Designing a minibinder for a Rhizophagus syntaxin domain protein

The target was a syntaxin N-terminal domain-containing protein from the fungus Rhizophagus, or possibly one domain of it. Its binding site ran along helices, where hydrophobic side chains lay among charged and polar ones.

Target sequence: MATTNLIANVNRGLERIENHIRGVGTPMQNPANVIDGIRGSLNTIRVTLQNITAERDQYQNILNDTNNQERDLGNQLRDSRNQNLRLQRLLDES

The starting binder, 84 residues long: DDDDDDDDDEPQRRMAKRFEEAEELVKALGKAGRRLRRIYREAKRRHKKNFDPEDRELFKELIEMIIEEVEEFYEDIREFKKLK

In silico complex, binder last:
Amino acid sequence: MATTNLIANVNRGLERIENHIRGVGTPMQNPANVIDGIRGSLNTIRVTLQNITAERDQYQNILNDTNNQERDLGNQLRDSRNQNLRLQRLLDES
Amino acid sequence: DDDDDDDDDEPQRRMAKRFEEAEELVKALGKAGRRLRRIYREAKRRHKKNFDPEDRELFKELIEMIIEEVEEFYEDIREFKKLK
Repeated sequence: MATTNLIANVNRGLERIENHIRGVGTPMQNPANVIDGIRGSLNTIRVTLQNITAERDQYQNILNDTNNQERDLGNQLRDSRNQNLRLQRLLDES
Repeated sequence: DDDDDDDDDEPQRRMAKRFEEAEELVKALGKAGRRLRRIYREAKRRHKKNFDPEDRELFKELIEMIIEEVEEFYEDIREFKKLK
């Protein structure tokens, strides 16, 4: 939602510039301010995308660690079960 | 038990929401990029009629800045799509 407002601000600024170039409507009083506003909005969008990507990387690392722990525990459980089965067979053969 | 799934769902739900916001950003950036290219081409074609020299230089600098930012956005979009 905040990002949607930033994109809307960029589009509004670009439309004002387009209309100014075409001679439609009232000319812009200060084109430099409109350009600076567009630059600021684009930079904020870029920073936002970088932050979302970094957050995803953090969650992916946590998920990978959890999966590795689950695999290790599963292997330990299987080994313990196999040992119990082996011991039971030895008891039965006695 | 199922109670542990509720706690684990909060990070996944936040990540899914952030991912969806990022996809909306990708769509919006694509529209902005196409609009930037159209305005750039139109500005080049029309600067004969209603362009004073000071405005021409300012819009040239804007066009160069926008092209650079659009390229950065598309790189971010590619990187984000790889993660999806």

The binder's first helix reached from the target's Tyr59 and Arg56, past Ile52 and Leu14, to Ile21 and Arg22. Its second helix met target Ile17, Ile35, Arg39 and Arg46, among others. All structures and binding effects here were computed, not measured in an experiment. Each design was made from, and compared with, the best binder so far, called the parent.

1. With phenylalanine in place of Arg18, glutamate in place of Arg46 and leucine in place of Phe73, predicted binding matched the parent's. Binder position 18 traded a salt bridge with target Glu55 for wider packing on Thr3, Thr48, Leu49 and Ile52. The loop glutamate removed a positive charge near target Arg22, while Leu73 only grazed the target. The binder shifted and lost packing elsewhere, so gains and losses may have cancelled.

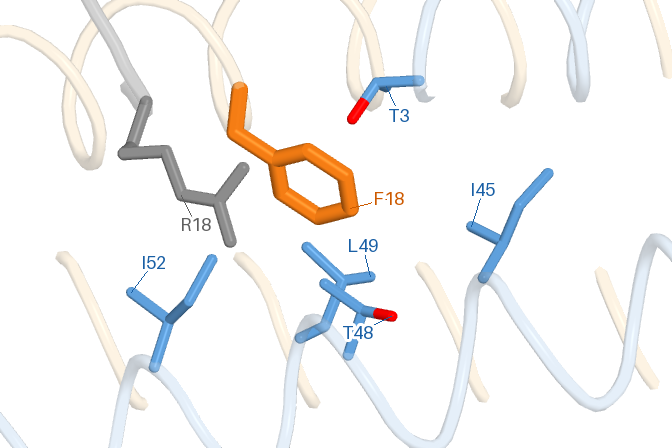
Phenylalanine (orange) in place of Arg18 (gray), with target Thr3, Thr48, Leu49 and Ile52 (blue) and the old binder overlaid on the new pose. Only one of the repeated predictions is pictured each time, with dashes for its possible hydrogen bonds; the text counts only contacts that most of the models share.

2. The short version for tyrosine in place of Ala22, phenylalanine in place of Leu25, valine in place of Arg35 and tyrosine in place of Lys84: likely worse binding. No reliable bound structure emerged. In the parent's first helix, Ala22 met target Ile52 and Leu25 met Thr3, Ile45 and Leu49, so the rings may have crowded that patch. Valine also could not keep Arg35's salt bridge to target Glu18.

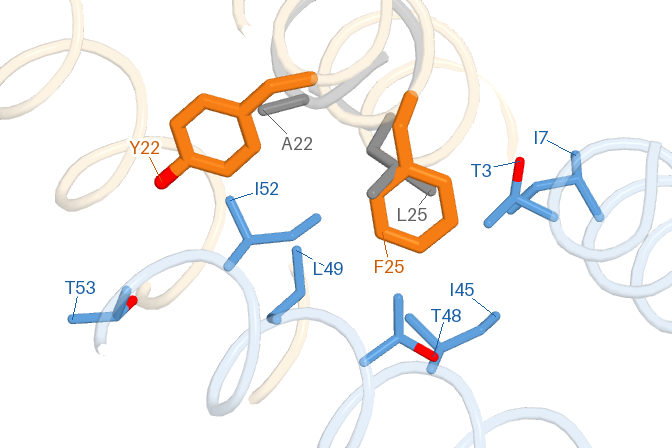
Phenylalanine in place of Leu25 and tyrosine in place of Ala22, with target Thr3, Ile45, Leu49 and Ile52.

3. With leucine in place of Phe51, the binder was expected to have about the parent's affinity. The loop phenylalanine had rested on target Ile21, which the smaller leucine scarcely reached. That contact apparently contributed little in this parent.

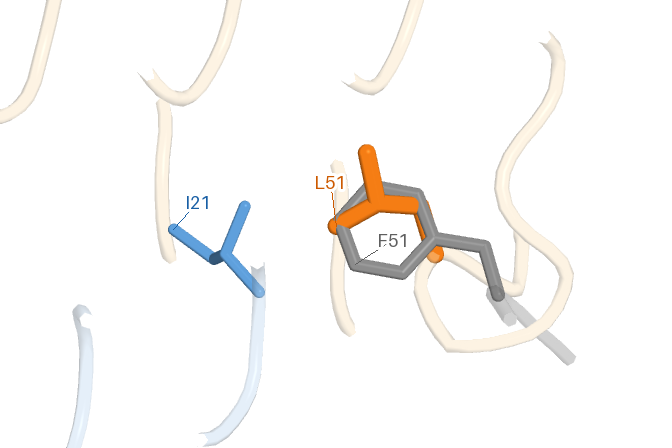
Leucine in place of Phe51, with target Ile21.

4. Serine in place of Phe59 was likely a wash. This second-helix position gave up packing against target Ile17 and Ile21, and salt bridges to target Arg22 and Arg46 disappeared elsewhere. New hydrogen bonds, from binder Glu21 to target Thr3 and binder Arg46 to the backbone of target Arg22, may have compensated.

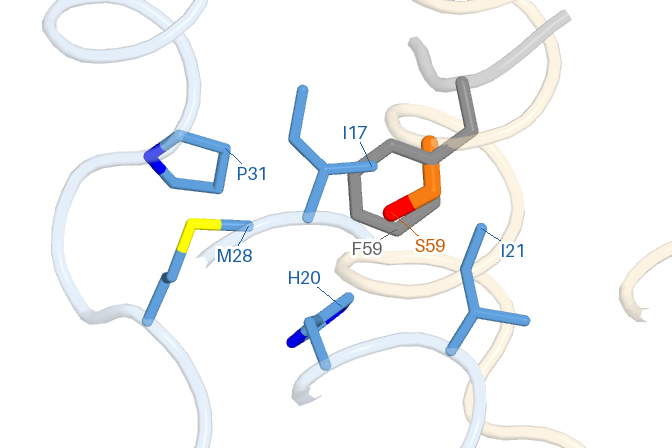
Serine in place of Phe59, with target Ile17, His20 and Ile21.

5. Binding was modelled for proline in place of Glu42, isoleucine in place of Ala43, methionine in place of Phe59 and glutamate in place of Asp76, and came out level with the parent. Proline gave up the salt bridge to target Arg22, while Glu76 gained a hydrogen bond to target Thr53. Ile43 and Met59 kept target Ile21 and Ile17 covered, which suggested an even exchange.

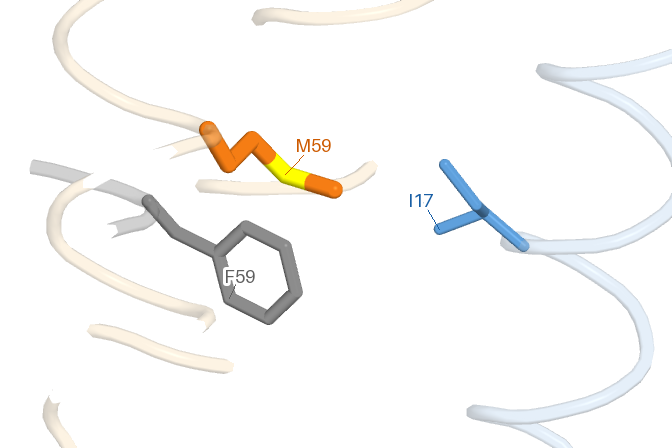
Methionine in place of Phe59, with target Ile17 and the old binder overlaid on the new pose.

6. For proline in place of Ala22, phenylalanine in place of Leu29 and tyrosine in place of Arg35, the prediction was weaker binding. The complex was too uncertain to interpret. The original residues had met target Ile52, Ile45 and Glu18, respectively. Proline tends to disrupt helices, making it a plausible cause, though added bulk or the missing arginine charge could also have mattered.

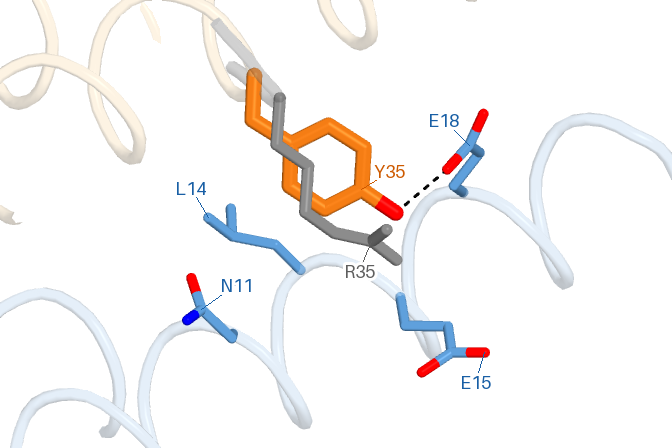
Tyrosine in place of Arg35, with target Asn11, Leu14, Glu15 and Glu18.

7. After receiving tyrosine in place of Arg18, arginine in place of Leu29, methionine in place of Phe51 and leucine in place of Lys84, the binder lost predicted affinity. It could not be placed reliably on the target. Leu29 had lain against target Ile45, a hydrophobic neighbour probably ill suited to a charge, but no mutation was tested separately.

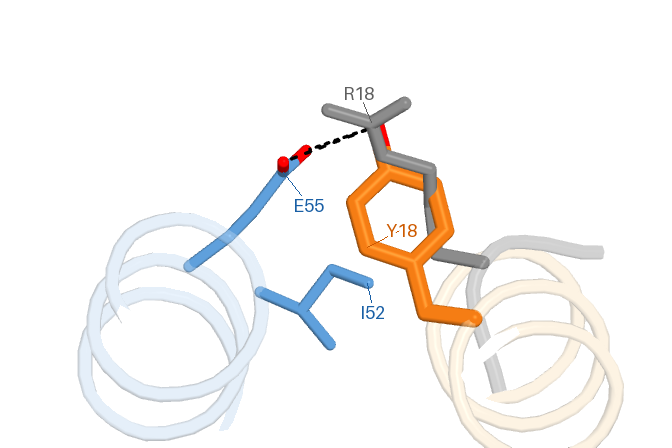
Tyrosine in place of Arg18, with target Ile52 and Glu55.

8. Combining glutamine in place of Leu25, glutamine in place of Phe59, leucine in place of Phe80 and tyrosine in place of Leu83 was likely a setback. The new contacts were uncertain. Since position 59 had tolerated polar serine, suspicion fell more on losing Leu25, whose hydrocarbon side chain suited target Ile45 and Leu49.

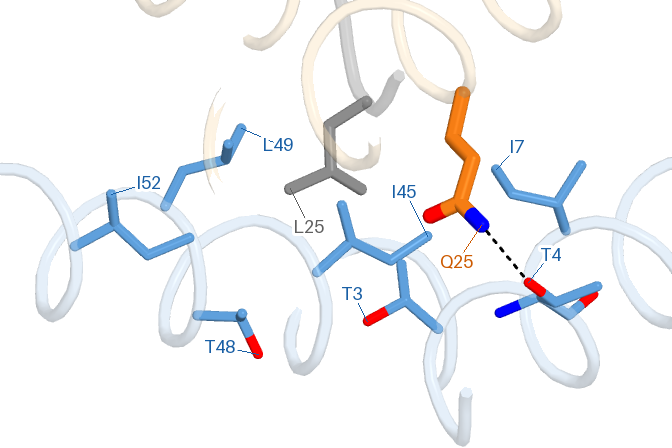
Glutamine in place of Leu25, with target Thr3, Ile7, Ile45 and Leu49.

9. For lysine in place of Met15, methionine in place of Leu58 and serine in place of Leu83, computed binding fell below the parent's. No trustworthy arrangement was found. Met15, early in the first helix, had leaned on target Arg56 and Tyr59, and lysine there may have been repelled by the arginine. The starting binder remained the parent.

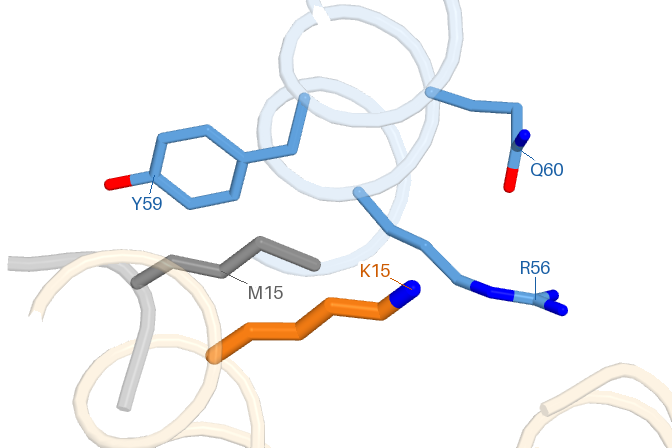
Lysine in place of Met15, with target Arg56, Tyr59 and Gln60.

10. The short version for isoleucine in place of both Ala32 and Glu42, histidine in place of Asn50 and serine in place of Leu83: likely better binding. Ala32 had only brushed target Asn11, whereas Ile32 reached target Val10. Position 42 exchanged its salt bridge with target Arg22 for packing on Ile21. Ser83 made a backbone hydrogen bond with target Arg56, and His50 had no lasting contact. Added hydrophobic contact may have helped, as may a new salt bridge from binder Arg38 to target Glu18. All four mutations were carried forward.

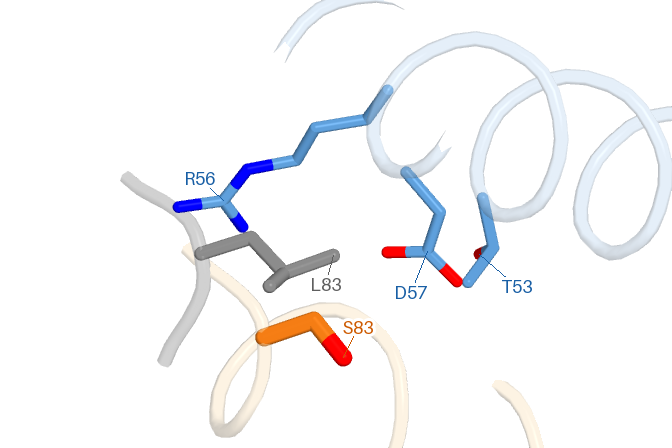
Serine in place of Leu83, with target Thr53, Arg56 and Asp57.

11. With arginine in place of Lys84, predicted affinity stayed level with the new parent's. The terminal lysine had just skimmed target Arg56, and arginine found no steady partner. Keeping the same charge at such a peripheral position apparently mattered little, and the parent stood.

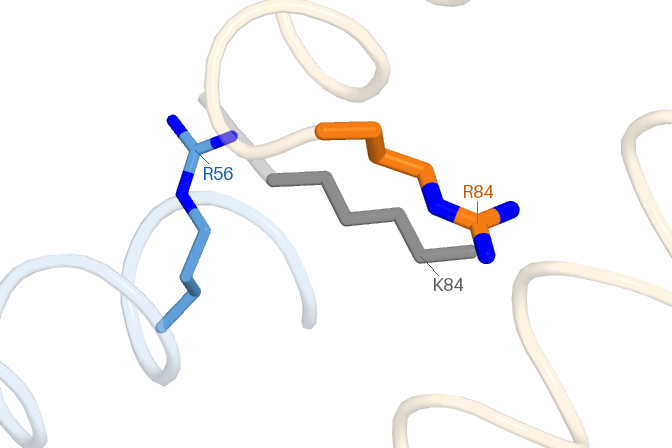
Arginine in place of Lys84, with target Arg56.

12. Isoleucine in place of Leu58 likely made no difference. Leucine, in the second helix, had packed against target Pro31 and Ile35, while its differently branched isomer only grazed Pro31. That packing seemed dispensable, but the mutation offered no advantage and was not kept.

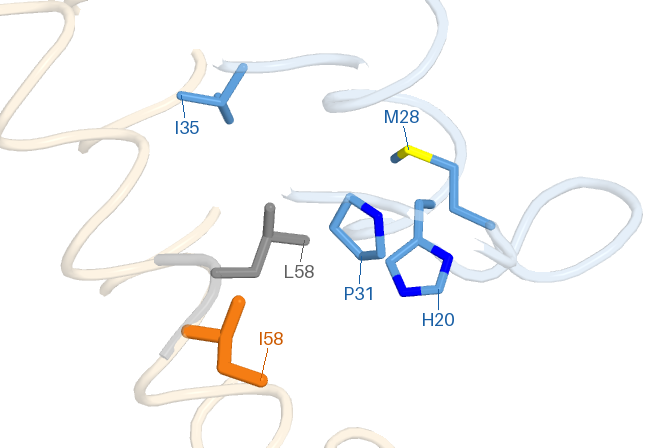
Isoleucine in place of Leu58, with target Pro31 and Ile35.

13. Binding was modelled for valine in place of Leu36, methionine in place of Leu58 and asparagine in place of Phe73, and the result was a gain over the parent. Val36 stayed on target Leu14 and Met58 on target Ile35. Asn73 settled against target Leu49, whereas the ring had hardly touched target Arg46. Smaller side chains at 36 and 73 may have eased the fit, though none could be credited alone, and this design became the parent. With Met58 and Ser83 both now in improved binders, Lys15 looked the likeliest problem in design 9.

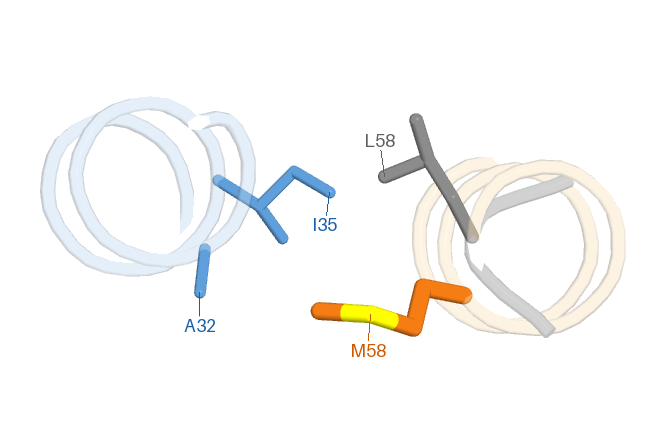
Methionine in place of Leu58, with target Ala32 and Ile35 and the old binder overlaid on the new pose.

14. For glutamate in place of Ile32, leucine in place of Ile66 and methionine in place of Asn73, the forecast was worse binding. Glu32 kept contact with target Val10 and hydrogen-bonded to Asn11, but brought a charge against hydrophobic Val10 and Leu14, perhaps at a cost. The second helix also changed partners: position 66 left target Leu42 for Ile35, Ile38 and Arg39, and position 73 left target Leu49 for Arg46.

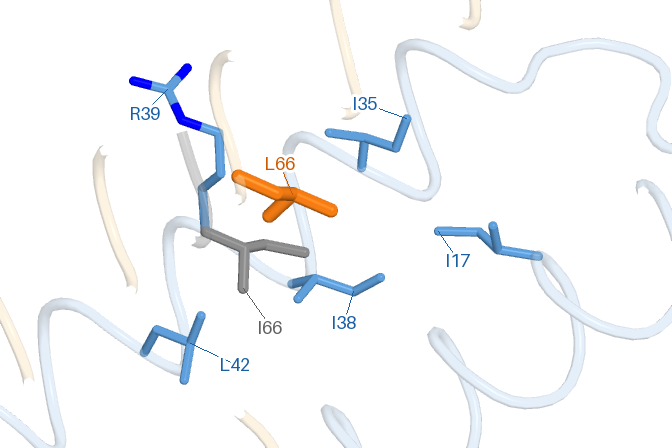
Leucine in place of Ile66, with target Ile35, Ile38, Arg39 and Leu42 and the old binder overlaid on the new pose.

15. With glutamine in place of Glu69, the binder gained predicted affinity over the parent. Glutamate had lain against target Arg46, while the neutral glutamine packed on target Leu42. Further along the second helix, Asp76 gained a salt bridge to target Arg46 and a hydrogen bond to target Gln50. Removing one negative charge may have freed the arginine for a better-placed partner. The mutation was kept.

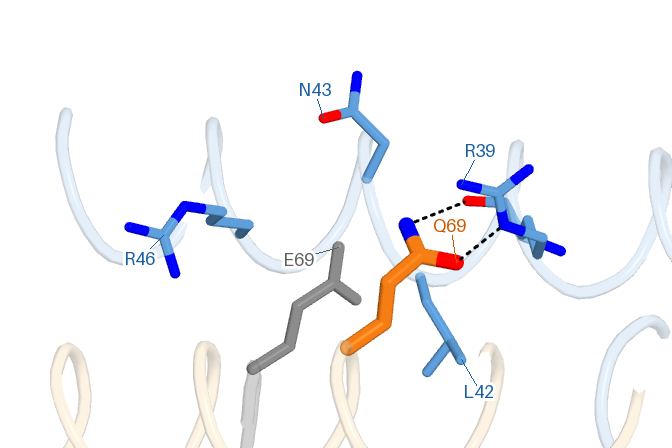
Glutamine in place of Glu69, with target Arg39, Leu42, Asn43 and Arg46.

16. Leucine in place of Ala22 was likely a major setback. Alanine had sat against target Ile52, yet the larger leucine made only glancing contact with it and Leu49. Binder Met15, Phe19 and Leu25 lost their contacts with target Glu55, Arg56 and Ile45, respectively, suggesting that the extra bulk pushed this stretch of helix away.

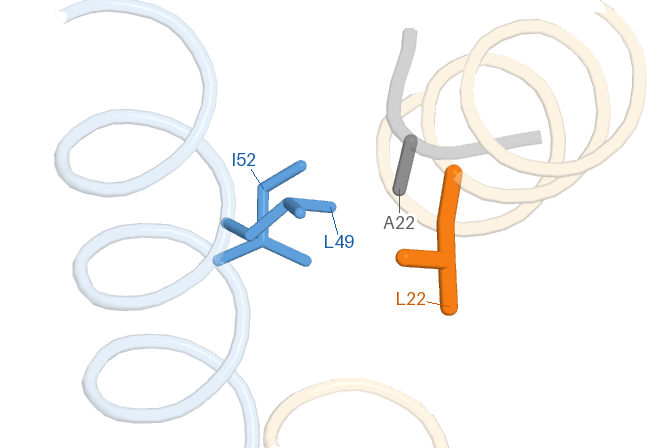
Leucine in place of Ala22, with target Leu49 and Ile52.

17. When tryptophan in place of Glu21 was examined, the result was a predicted loss relative to the parent. This first-helix glutamate had hydrogen-bonded to target Thr3 and rested on Thr3 and Ile52, whereas tryptophan met target Thr48. Hydrogen bonds from binder His50 to the backbone of target Ile21 and from binder Asp76 to target Gln50 also vanished. The ring's packing apparently could not repay those losses.

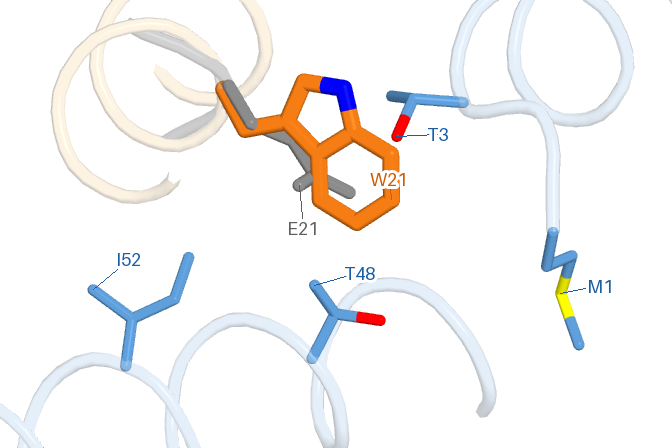
Tryptophan in place of Glu21, with target Thr3, Thr48 and Ile52.

18. The short version for glutamine in place of Asn73: likely far worse binding. The longer amide kept both the hydrogen bond to the backbone of target Leu42 and the packing on Arg46, and added Leu49, so local contacts did not explain the drop. Binder Glu21 and His50 lost hydrogen bonds to the target, hinting that the extra length disturbed the fit further away.

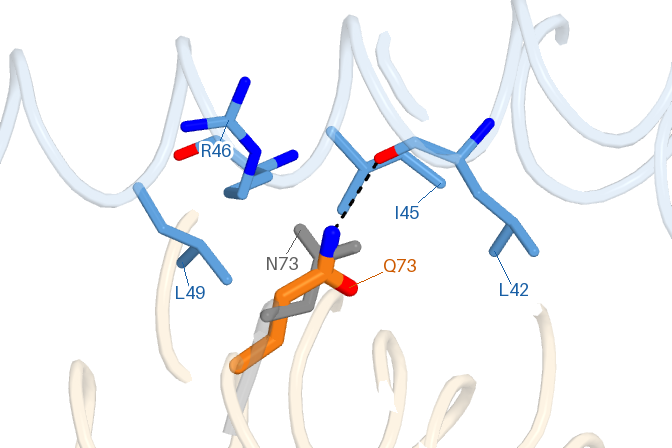
Glutamine in place of Asn73, with target Leu42, Ile45, Arg46 and Leu49.

Design 15 was the best overall, with a confidently modelled interface and predicted binding far better than the starting binder's. It carried Ile32, Val36, Ile42, His50, Met58, Gln69, Asn73 and Ser83.

Its sequence: DDDDDDDDDEPQRRMAKRFEEAEELVKALGKIGRRVRRIYRIAKRRHKKHFDPEDREMFKELIEMIIEQVEENYEDIREFKKSK

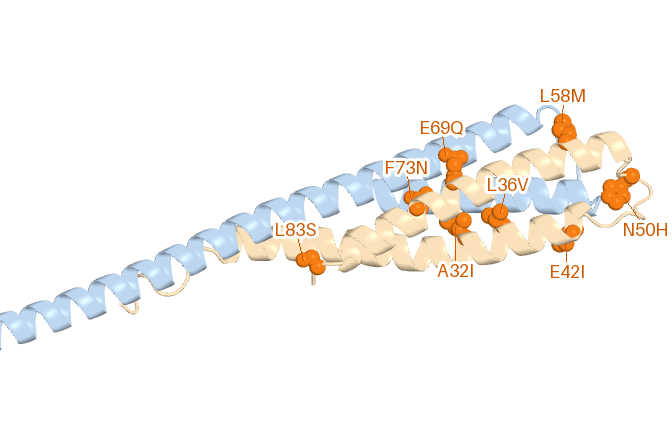
The whole final complex, with the target pale blue, the binder pale orange and side chains that differ from the start as orange spheres.

Against this target, the predictions favored a hydrophobic stripe along the binder's first helix: Leu25 and Leu29 against target Ile45, Ile32 against target Val10, Val36 and Ile39 against target Leu14, and Ile42 against target Ile21. Support for that stripe, and for Met15 beside target Arg56, came from contacts and combined mutations. Single mutations gave firmer guidance, favoring a small alanine at binder position 22 against target Ile52, glutamate at 21 to hydrogen-bond with target Thr3, and the short amide of asparagine at 73. They also favored neutral glutamine at 69 against target Leu42, with binder Asp76 pairing with target Arg46.

Binder positions 51, 58, 59 and 84 were more forgiving in the parents where they were changed singly. The predictions argued against leucine's bulk at 22, tryptophan at 21 and a longer amide at 73, and more tentatively against a polar or aromatic side chain at 25 or a charge at 15, 29 or 32.